A glutamate set in a strand, with aspartates and aromatic side chains nearby, marks the binding site on the target, a polymerase nucleotidyl transferase domain-containing protein from Thermofilaceae. The binder is a 115-residue nanobody. All structures and binding outcomes here are computed, not measured.

Target sequence: MHSSEKLKDSAEVLRRLSRVVEDPELLEGLCAIIADLVEAFRPLSVVVAGSLARGRFVKGVSDVDLLVVVERVRDEDRFHLRAVGSTDVEITVVGLDELVEAVGRGNQFYRECLDGVEVYGELLPELRRRAGLHS

Starting nanobody: EVQLVESGGGLVQTGDSLRLSCAASGSISGIPLMAWFRQAPGKQRELVARVSSDGTTEYADFAKVRFTISRDTAKQTVYLQMSSLRPEDTAVYYCAVKLPLGRYWGQGTQVTVSS

The two are predicted to dock like this:
Amino acid sequence: MHSSEKLKDSAEVLRRLSRVVEDPELLEGLCAIIADLVEAFRPLSVVVAGSLARGRFVKGVSDVDLLVVVERVRDEDRFHLRAVGSTDVEITVVGLDELVEAVGRGNQFYRECLDGVEVYGELLPELRRRAGLHS
Amino acid sequence: EVQLVESGGGLVQTGDSLRLSCAASGSISGIPLMAWFRQAPGKQRELVARVSSDGTTEYADFAKVRFTISRDTAKQTVYLQMSSLRPEDTAVYYCAVKLPLGRYWGQGTQVTVSS
């Protein structure tokens, strides 16, 4: 990954994330975490889900959910727990086909993730179509 | 407010089995995701297993063979059946549930596996 591409990716993540995150400290911390995830996993998509995406975030109560969509995930890479201050950041790394199949079976957690905000990549509309959410 | 009560921890020997239980109570109408985490001394809290509303289970690599998660939706209770326990499984085990506002944690139950 070249430096100019990392800067471009980071700026785009910041722009998208700022639409749902008001707290400057949380915004900065999430941008840093997402940059780490992009570097580590080179994902197809990163989606912010849960109360933050729905505009129902309550500081001190809510956590942040990040869905990291990759082509294929290794079992040791699936789950990560990070934090920004007192806010837990739960990270799920999931394979593309696995995600589509789970949503098709009615998995409520992943269905709610697909109602989130895509902060990296341009795949979410296609994910929704493949999962049958627009049929 | 949701309250989580874990039970079933204790001191056991290598090779033993334990079943952890966690009951969720309070003003709740449905729980999309129930999970078990663990935290050994000096280590970060890590996911053990989780179970979604449709019954789908997901496991950490170390848990896939030896542990089984299940839930009883009517009782709003999640279970972790642990078998072939090893000293490295020694940790505080935490129940967690995901609700619209966020995740809620139990107080934890100690599991200690002696050699």

Numbering is sequential along each chain, not by an antibody scheme. Each trial modifies the parent sequence, meaning the best design so far, and is compared with it.

Trial 1 makes the replacement L33Y in CDR1, where the leucine packs against target Phe109. Predicted binding goes up sharply. The tyrosine keeps that packing and hydrogen-bonds to target Glu90, which also gains a salt bridge from binder Arg50. A ring tipped with a hydroxyl probably suits a spot between an aromatic group and a carboxylate. L33Y enters the parent sequence.

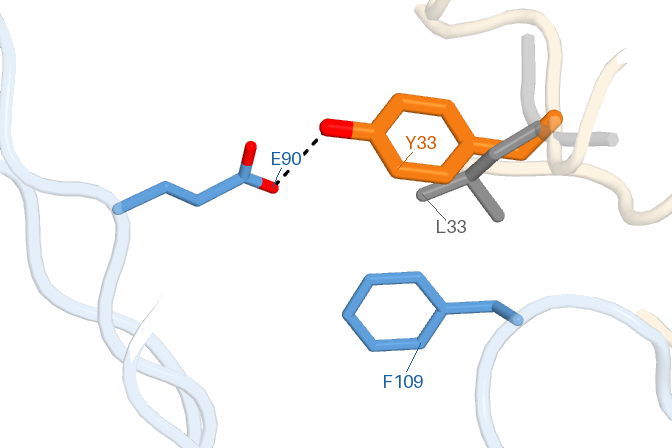
L33Y beside target Glu90 and Phe109, with the old side chain gray, the new one orange and target residues blue. These views use one predicted model apiece and draw its polar contacts as dashes; the description keeps to bonds found in a majority of the models.

Trial 2 tests K98R+G102H in CDR3. Lys98 forms salt bridges with target Asp63, Asp65 and Glu90, while Gly102 grazes target Ser62 and Asp63. Incorporating the pair is predicted to reduce affinity greatly. No reliable pose emerges. Arginine keeps the charge but may fit the acidic cluster less well, although the histidine could equally be responsible.

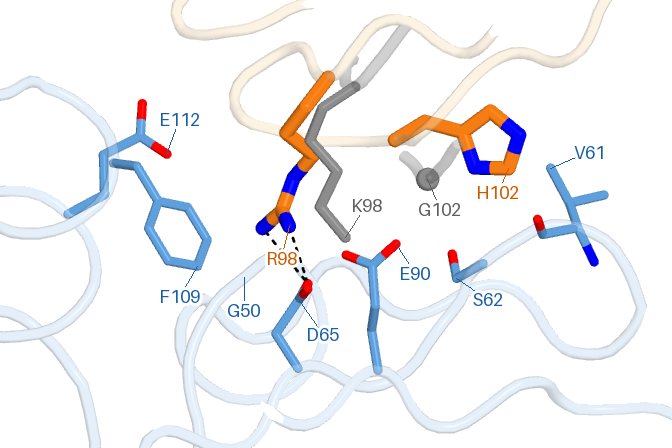
K98R+G102H with target residues including Ser62, Asp65 and Glu90.

Trial 3 tests S52K+P100W. Ser52 in CDR2 hydrogen-bonds to target Asn107, and the backbone of Pro100 in CDR3 to target Arg54. The modelled variant is seemingly a much weaker binder. Its placement is uncertain, so contacts offer no explanation, though losing proline could loosen CDR3.

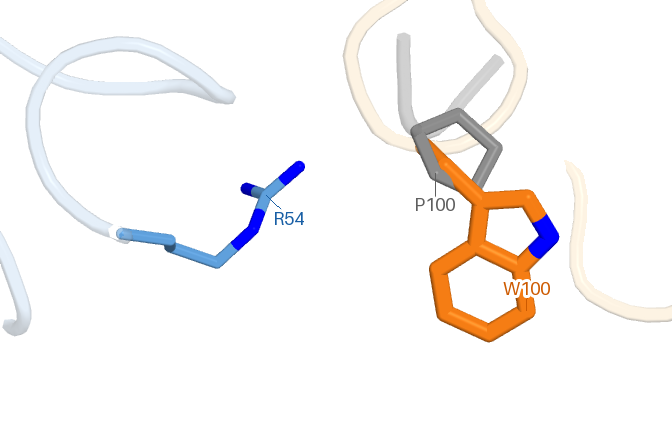
P100W laid onto the parent pose near target Arg54.

Trial 4 introduces S53T+D54R in CDR2. Ser53 hydrogen-bonds to target Gln108, and Asp54 lies against target Gly106 and bonds to the Asn107 backbone. Predicted binding falls steeply. The complex has no dependable pose. Reversing the charge near target Arg105 is a plausible cause, but is not tested alone.

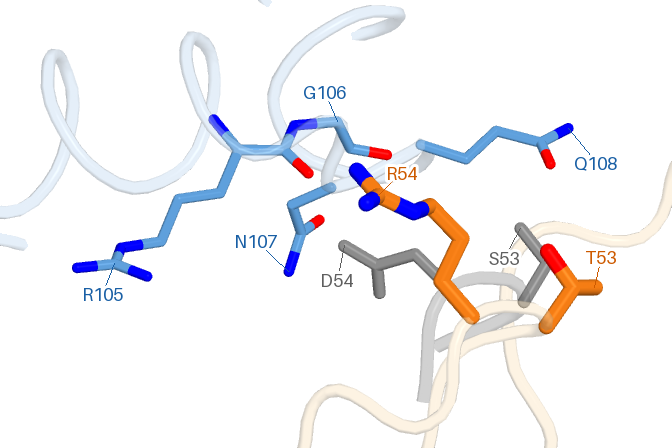
S53T+D54R laid onto the parent pose beside target Arg105, Gly106, Asn107 and Gln108.

Trial 5 makes Y33R+T56S. Tyr33 engages target Glu90 and Phe109, whereas Thr56 in CDR2 only brushes target Asn107. These replacements are expected to lower affinity substantially. Arg33 bridges to target Asp65 and Glu90 and still packs on Phe109, and Ser56 hydrogen-bonds to target Asn107. However, the pose shifts, and binder Asp54, Glu58 and Arg103 each lose an interaction, which may outweigh the gains.

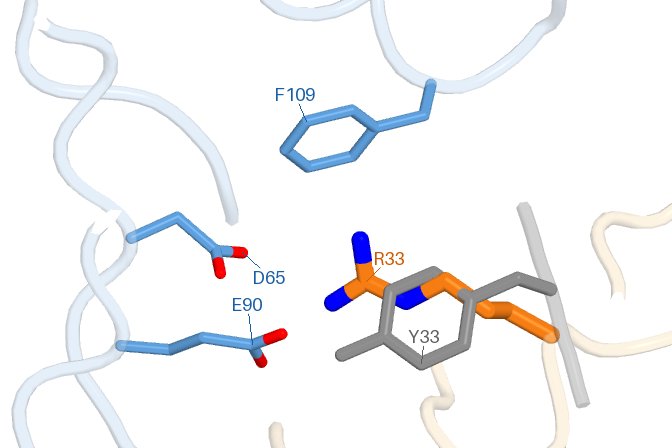
Y33R with target Asp65, Glu90 and Phe109.

Trial 6 tests R103E in CDR3, where the arginine forms salt bridges with target Asp63, Asp88 and Glu90. The variant appears far weaker in the model. It finds no convincing pose, probably because the acidic patch repels glutamate.

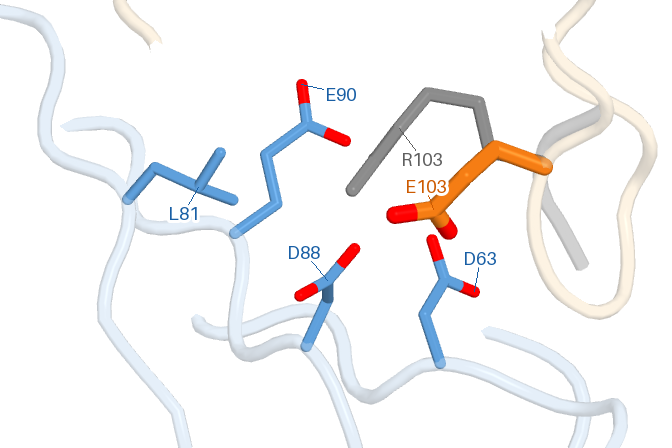
R103E laid onto the parent pose near target Asp63, Leu81, Asp88 and Glu90.

Trial 7 replaces the same salt-bridging arginine through R103Y. Computed binding drops markedly. The nanobody adopts a different pose, in which the tyrosine has no consistent contact with the target. Since a neutral residue also fares poorly, the positive charge itself seems to matter.

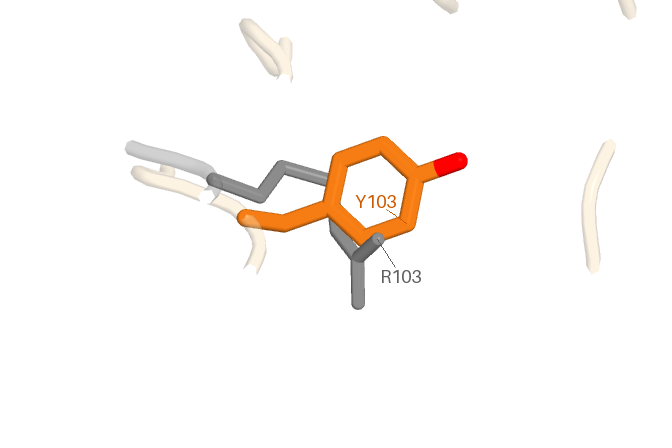
R103Y, with the parent binder laid onto the new pose and no target residue close enough to draw.

Trial 8 makes G30S in CDR1, where the glycine barely reaches target Gln108. The replacement is predicted to leave affinity about the same. Serine's contact is equally faint, suggesting a peripheral position, and the parent sequence keeps glycine.

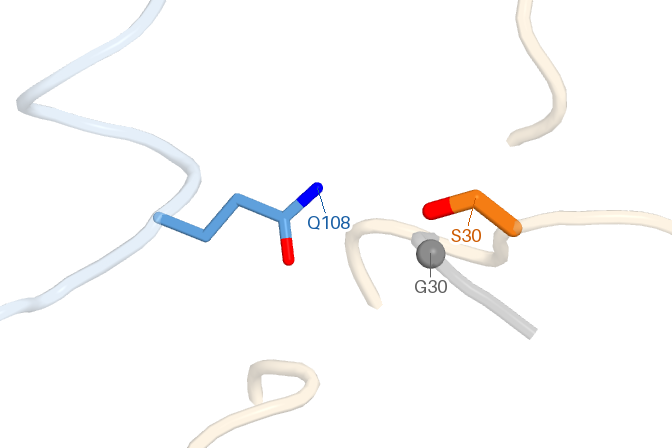
G30S near target Gln108.

Trial 9 combines Y33G+R50S. Tyr33 contacts target Glu90 and Phe109. Arg50 in CDR2 packs against target Phe79 and Phe109, pairs with Glu90 and hydrogen-bonds to Thr92 and Tyr110. The modelled variant is a much weaker binder. No trustworthy pose remains, plausibly because such small residues leave the center of the interface unfilled.

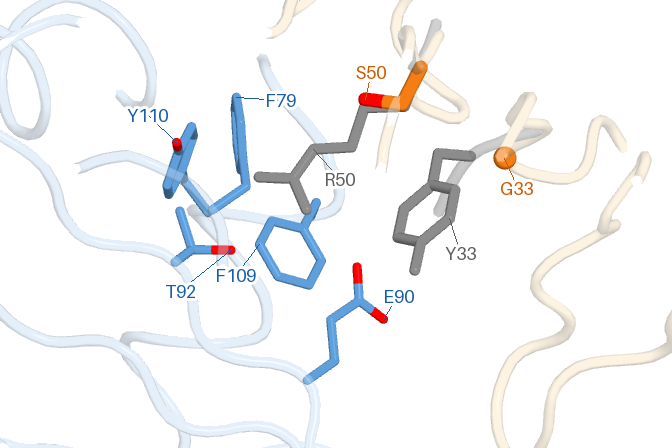
Y33G+R50S laid onto the parent pose with target Phe79, Glu90, Thr92, Phe109 and Tyr110.

Trial 10 tests Y33F+T56M, changing the tyrosine that hydrogen-bonds to target Glu90 and the threonine that skims target Asn107. Predicted binding goes down heavily. The pose is unresolved. Phenylalanine lacks the hydroxyl that meets the glutamate, a likely cost, but the methionine may contribute too.

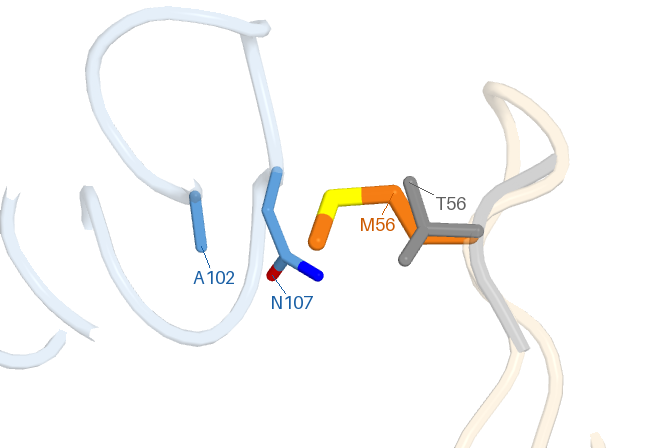
T56M laid onto the parent pose near target Ala102 and Asn107.

Trial 11 tests S52F+L101D. Ser52 hydrogen-bonds to target Asn107. Leu101 in CDR3 rests on target Val61, and its backbone bonds to target Ser51 and Ser62. Incorporating the pair is predicted to boost affinity greatly. Phe52 packs against target Asn107, Phe109 and Tyr110, while Asp101 only grazes target Ser51, Arg54 and Ser62.

Elsewhere, binder Pro32, Tyr33 and Phe37 gain packing, while Arg50, Asp54 and Glu58 each give up a contact. Burial of the new ring among aromatic neighbors is the likelier source of the gain, though the replacements are not separated here. Both join the parent sequence.

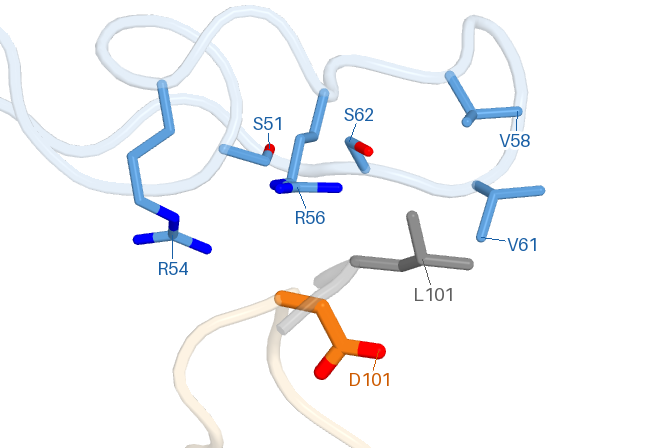
L101D with target residues including Ser51, Arg54, Arg56, Val61 and Ser62.

Trial 12 makes F52G+Y59H in CDR2. Phe52 lies against target Asn107, Phe109 and Tyr110, and Tyr59 makes glancing contact with target Asp75. The variant seems a far weaker binder in the model. Gly52 scarcely reaches target Asn107, His59 merely brushes target Phe79, and binder Tyr33 and Phe37 lose packing. New contacts from binder Arg50 and Glu58 apparently cannot make up for the missing ring.

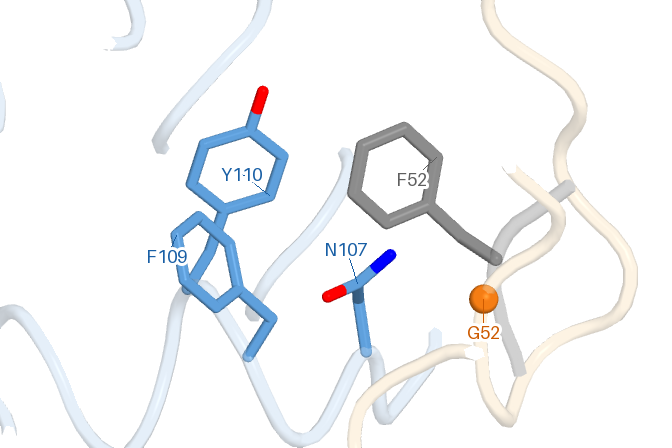
F52G beside target Asn107, Phe109 and Tyr110.

Trial 13 introduces Y33S+G102K. Tyr33 bonds to target Glu90 and packs against it and Phe109, while Gly102 lightly touches target Asp63. Predicted binding declines sharply. Ser33 holds no steady contact, and Lys102 only skims target Val61 and Asp63. The CDR3 backbone gains hydrogen bonds to target Asp63, but binder Arg50 loses its bridge to target Glu90. Serine's hydroxyl probably has too little reach to stand in for tyrosine's.

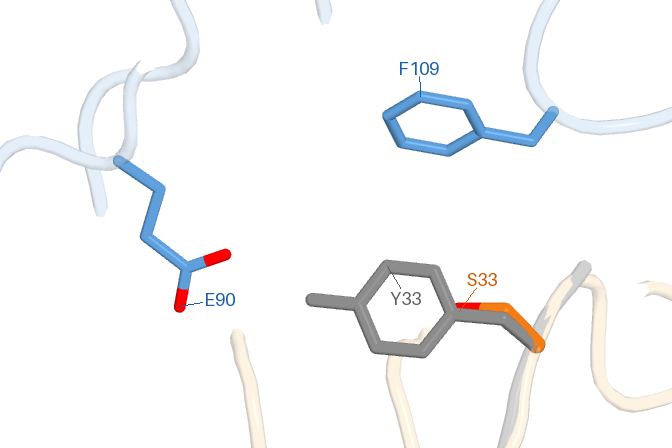
Y33S with target Glu90 and Phe109.

Trial 14 tests P32D+T56K. Pro32 in CDR1 packs against target Gln108 and Phe109, and Thr56 sits at the fringe of target Arg105 and Asn107. The pair is expected to reduce affinity considerably. Asp32 still meets target Phe109 but lies close to target Glu112, and Lys56 has no stable partner. Repulsion between the carboxylates may explain part of the loss.

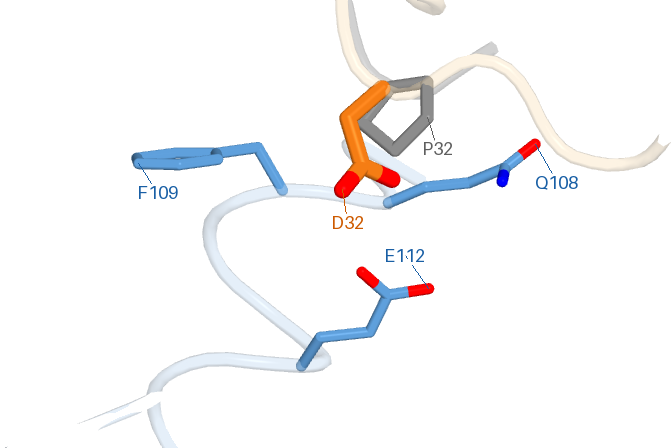
P32D with target Gln108, Phe109 and Glu112.

Trial 15 makes Y33V alone, at the tyrosine spanning target Glu90 and Phe109. The modelled variant is much weaker. No credible pose is found. This isolates the value of Tyr33 and suggests that a short hydrophobic side chain cannot supply its reach or hydrogen bond.

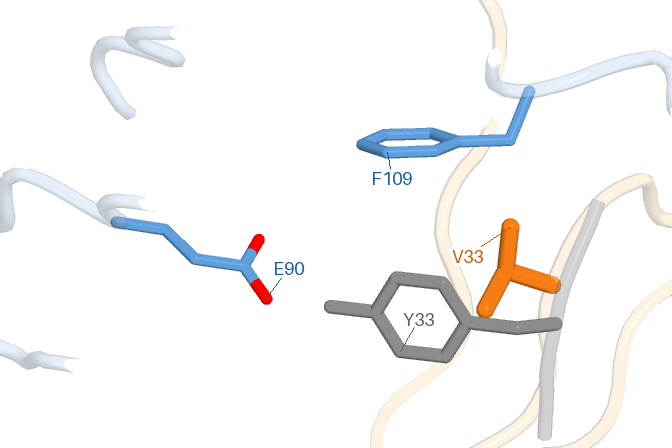
Y33V with target Glu90 and Phe109.

Trial 16 tests F52W, enlarging the ring that sits against target Asn107, Phe109 and Tyr110. Computed binding goes down by a wide margin. Tryptophan keeps the aromatic contacts but no longer packs on target Asn107. Binder Thr56 gains a hydrogen bond to target Arg105, while binder Pro32, Tyr33 and Arg50 lose packing. The larger ring probably pries its neighbors away from the target.

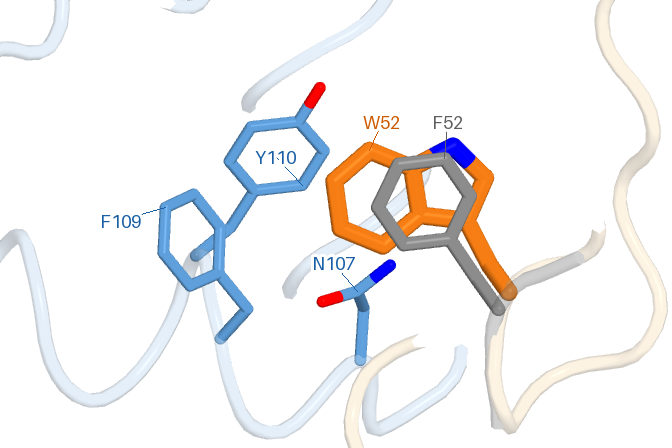
F52W beside target Asn107, Phe109 and Tyr110.

Trial 17 combines R50D+D101G. Arg50 packs on target Phe79, bridges to Glu90 and bonds to Thr92, while Asp101 lightly contacts target Ser51, Arg54 and Ser62. Incorporating both is predicted to cut affinity severely. The binder cannot be placed with confidence. An acid facing target Glu90 is the likelier cause, though glycine could also make CDR3 more flexible.

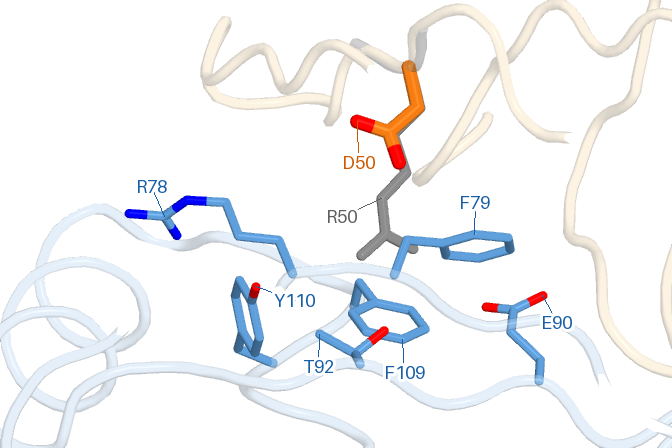
R50D laid onto the parent pose with target residues including Phe79, Glu90 and Thr92.

Trial 18 tests S53D+G102R. Ser53 packs against target Gln108 and hydrogen-bonds to its backbone, and Gly102 just reaches target Asp63. The modelled variant is seemingly a stronger binder. Asp53 preserves the serine's contacts, and Arg102 packs on target Val61. Binder Asp101 gains packing on target Ser51 and a salt bridge to target Arg54, while binder Glu58 loses its bridge to target Arg78. Better seating of CDR3 may account for the gain, but neither replacement can be credited alone. Both are carried forward.

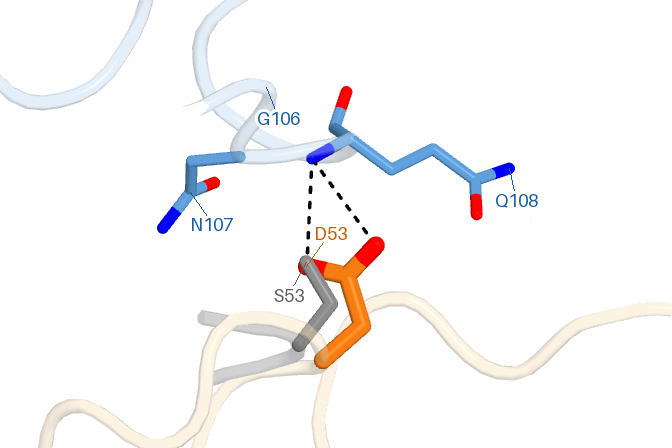
S53D beside target Gly106, Asn107 and Gln108.

The best design overall carries L33Y+S52F+S53D+L101D+G102R. It has a confidently modelled interface and is predicted to bind far better than the starting nanobody.

Final sequence: EVQLVESGGGLVQTGDSLRLSCAASGSISGIPYMAWFRQAPGKQRELVARVFDDGTTEYADFAKVRFTISRDTAKQTVYLQMSSLRPEDTAVYYCAVKLPDRRYWGQGTQVTVSS

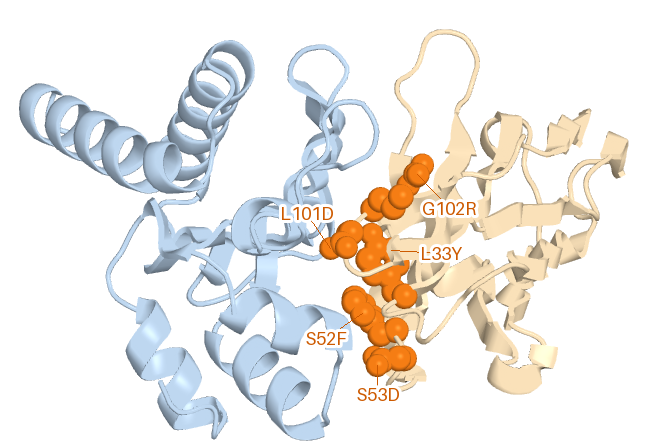
The whole final complex, with the target pale blue, the binder pale orange and side chains that differ from the start as orange spheres.

The predictions favor a binder that meets this target's acidic patch with positive charge and its aromatic patch with closely fitted rings. Binder Arg50, Lys98 and Arg103 converge on target Glu90, with the latter two also reaching Asp63. Tyrosine at binder position 33 links target Glu90 to Phe109, and phenylalanine at 52 fits against target Asn107, Phe109 and Tyr110. Around this core, binder Pro32 covers target Gln108 and Phe109, and framework residues Phe37 and Leu47 cover target Phe79.

At the basic edges of the site, the predictions are consistent with acidic side chains: binder Asp54 pairs with target Arg105, and binder Asp101 with target Arg54 and Arg56. Binder Asp53 and Arg102 are favored as a pair. Single replacements argue against losing the positive charge at binder position 103, shrinking the side chain at 33 or enlarging the ring at 52. Paired replacements argue, less firmly, against acids at 32 or 50, arginine at 54 or 98, and removal of the ring at 52 or the hydroxyl at 33.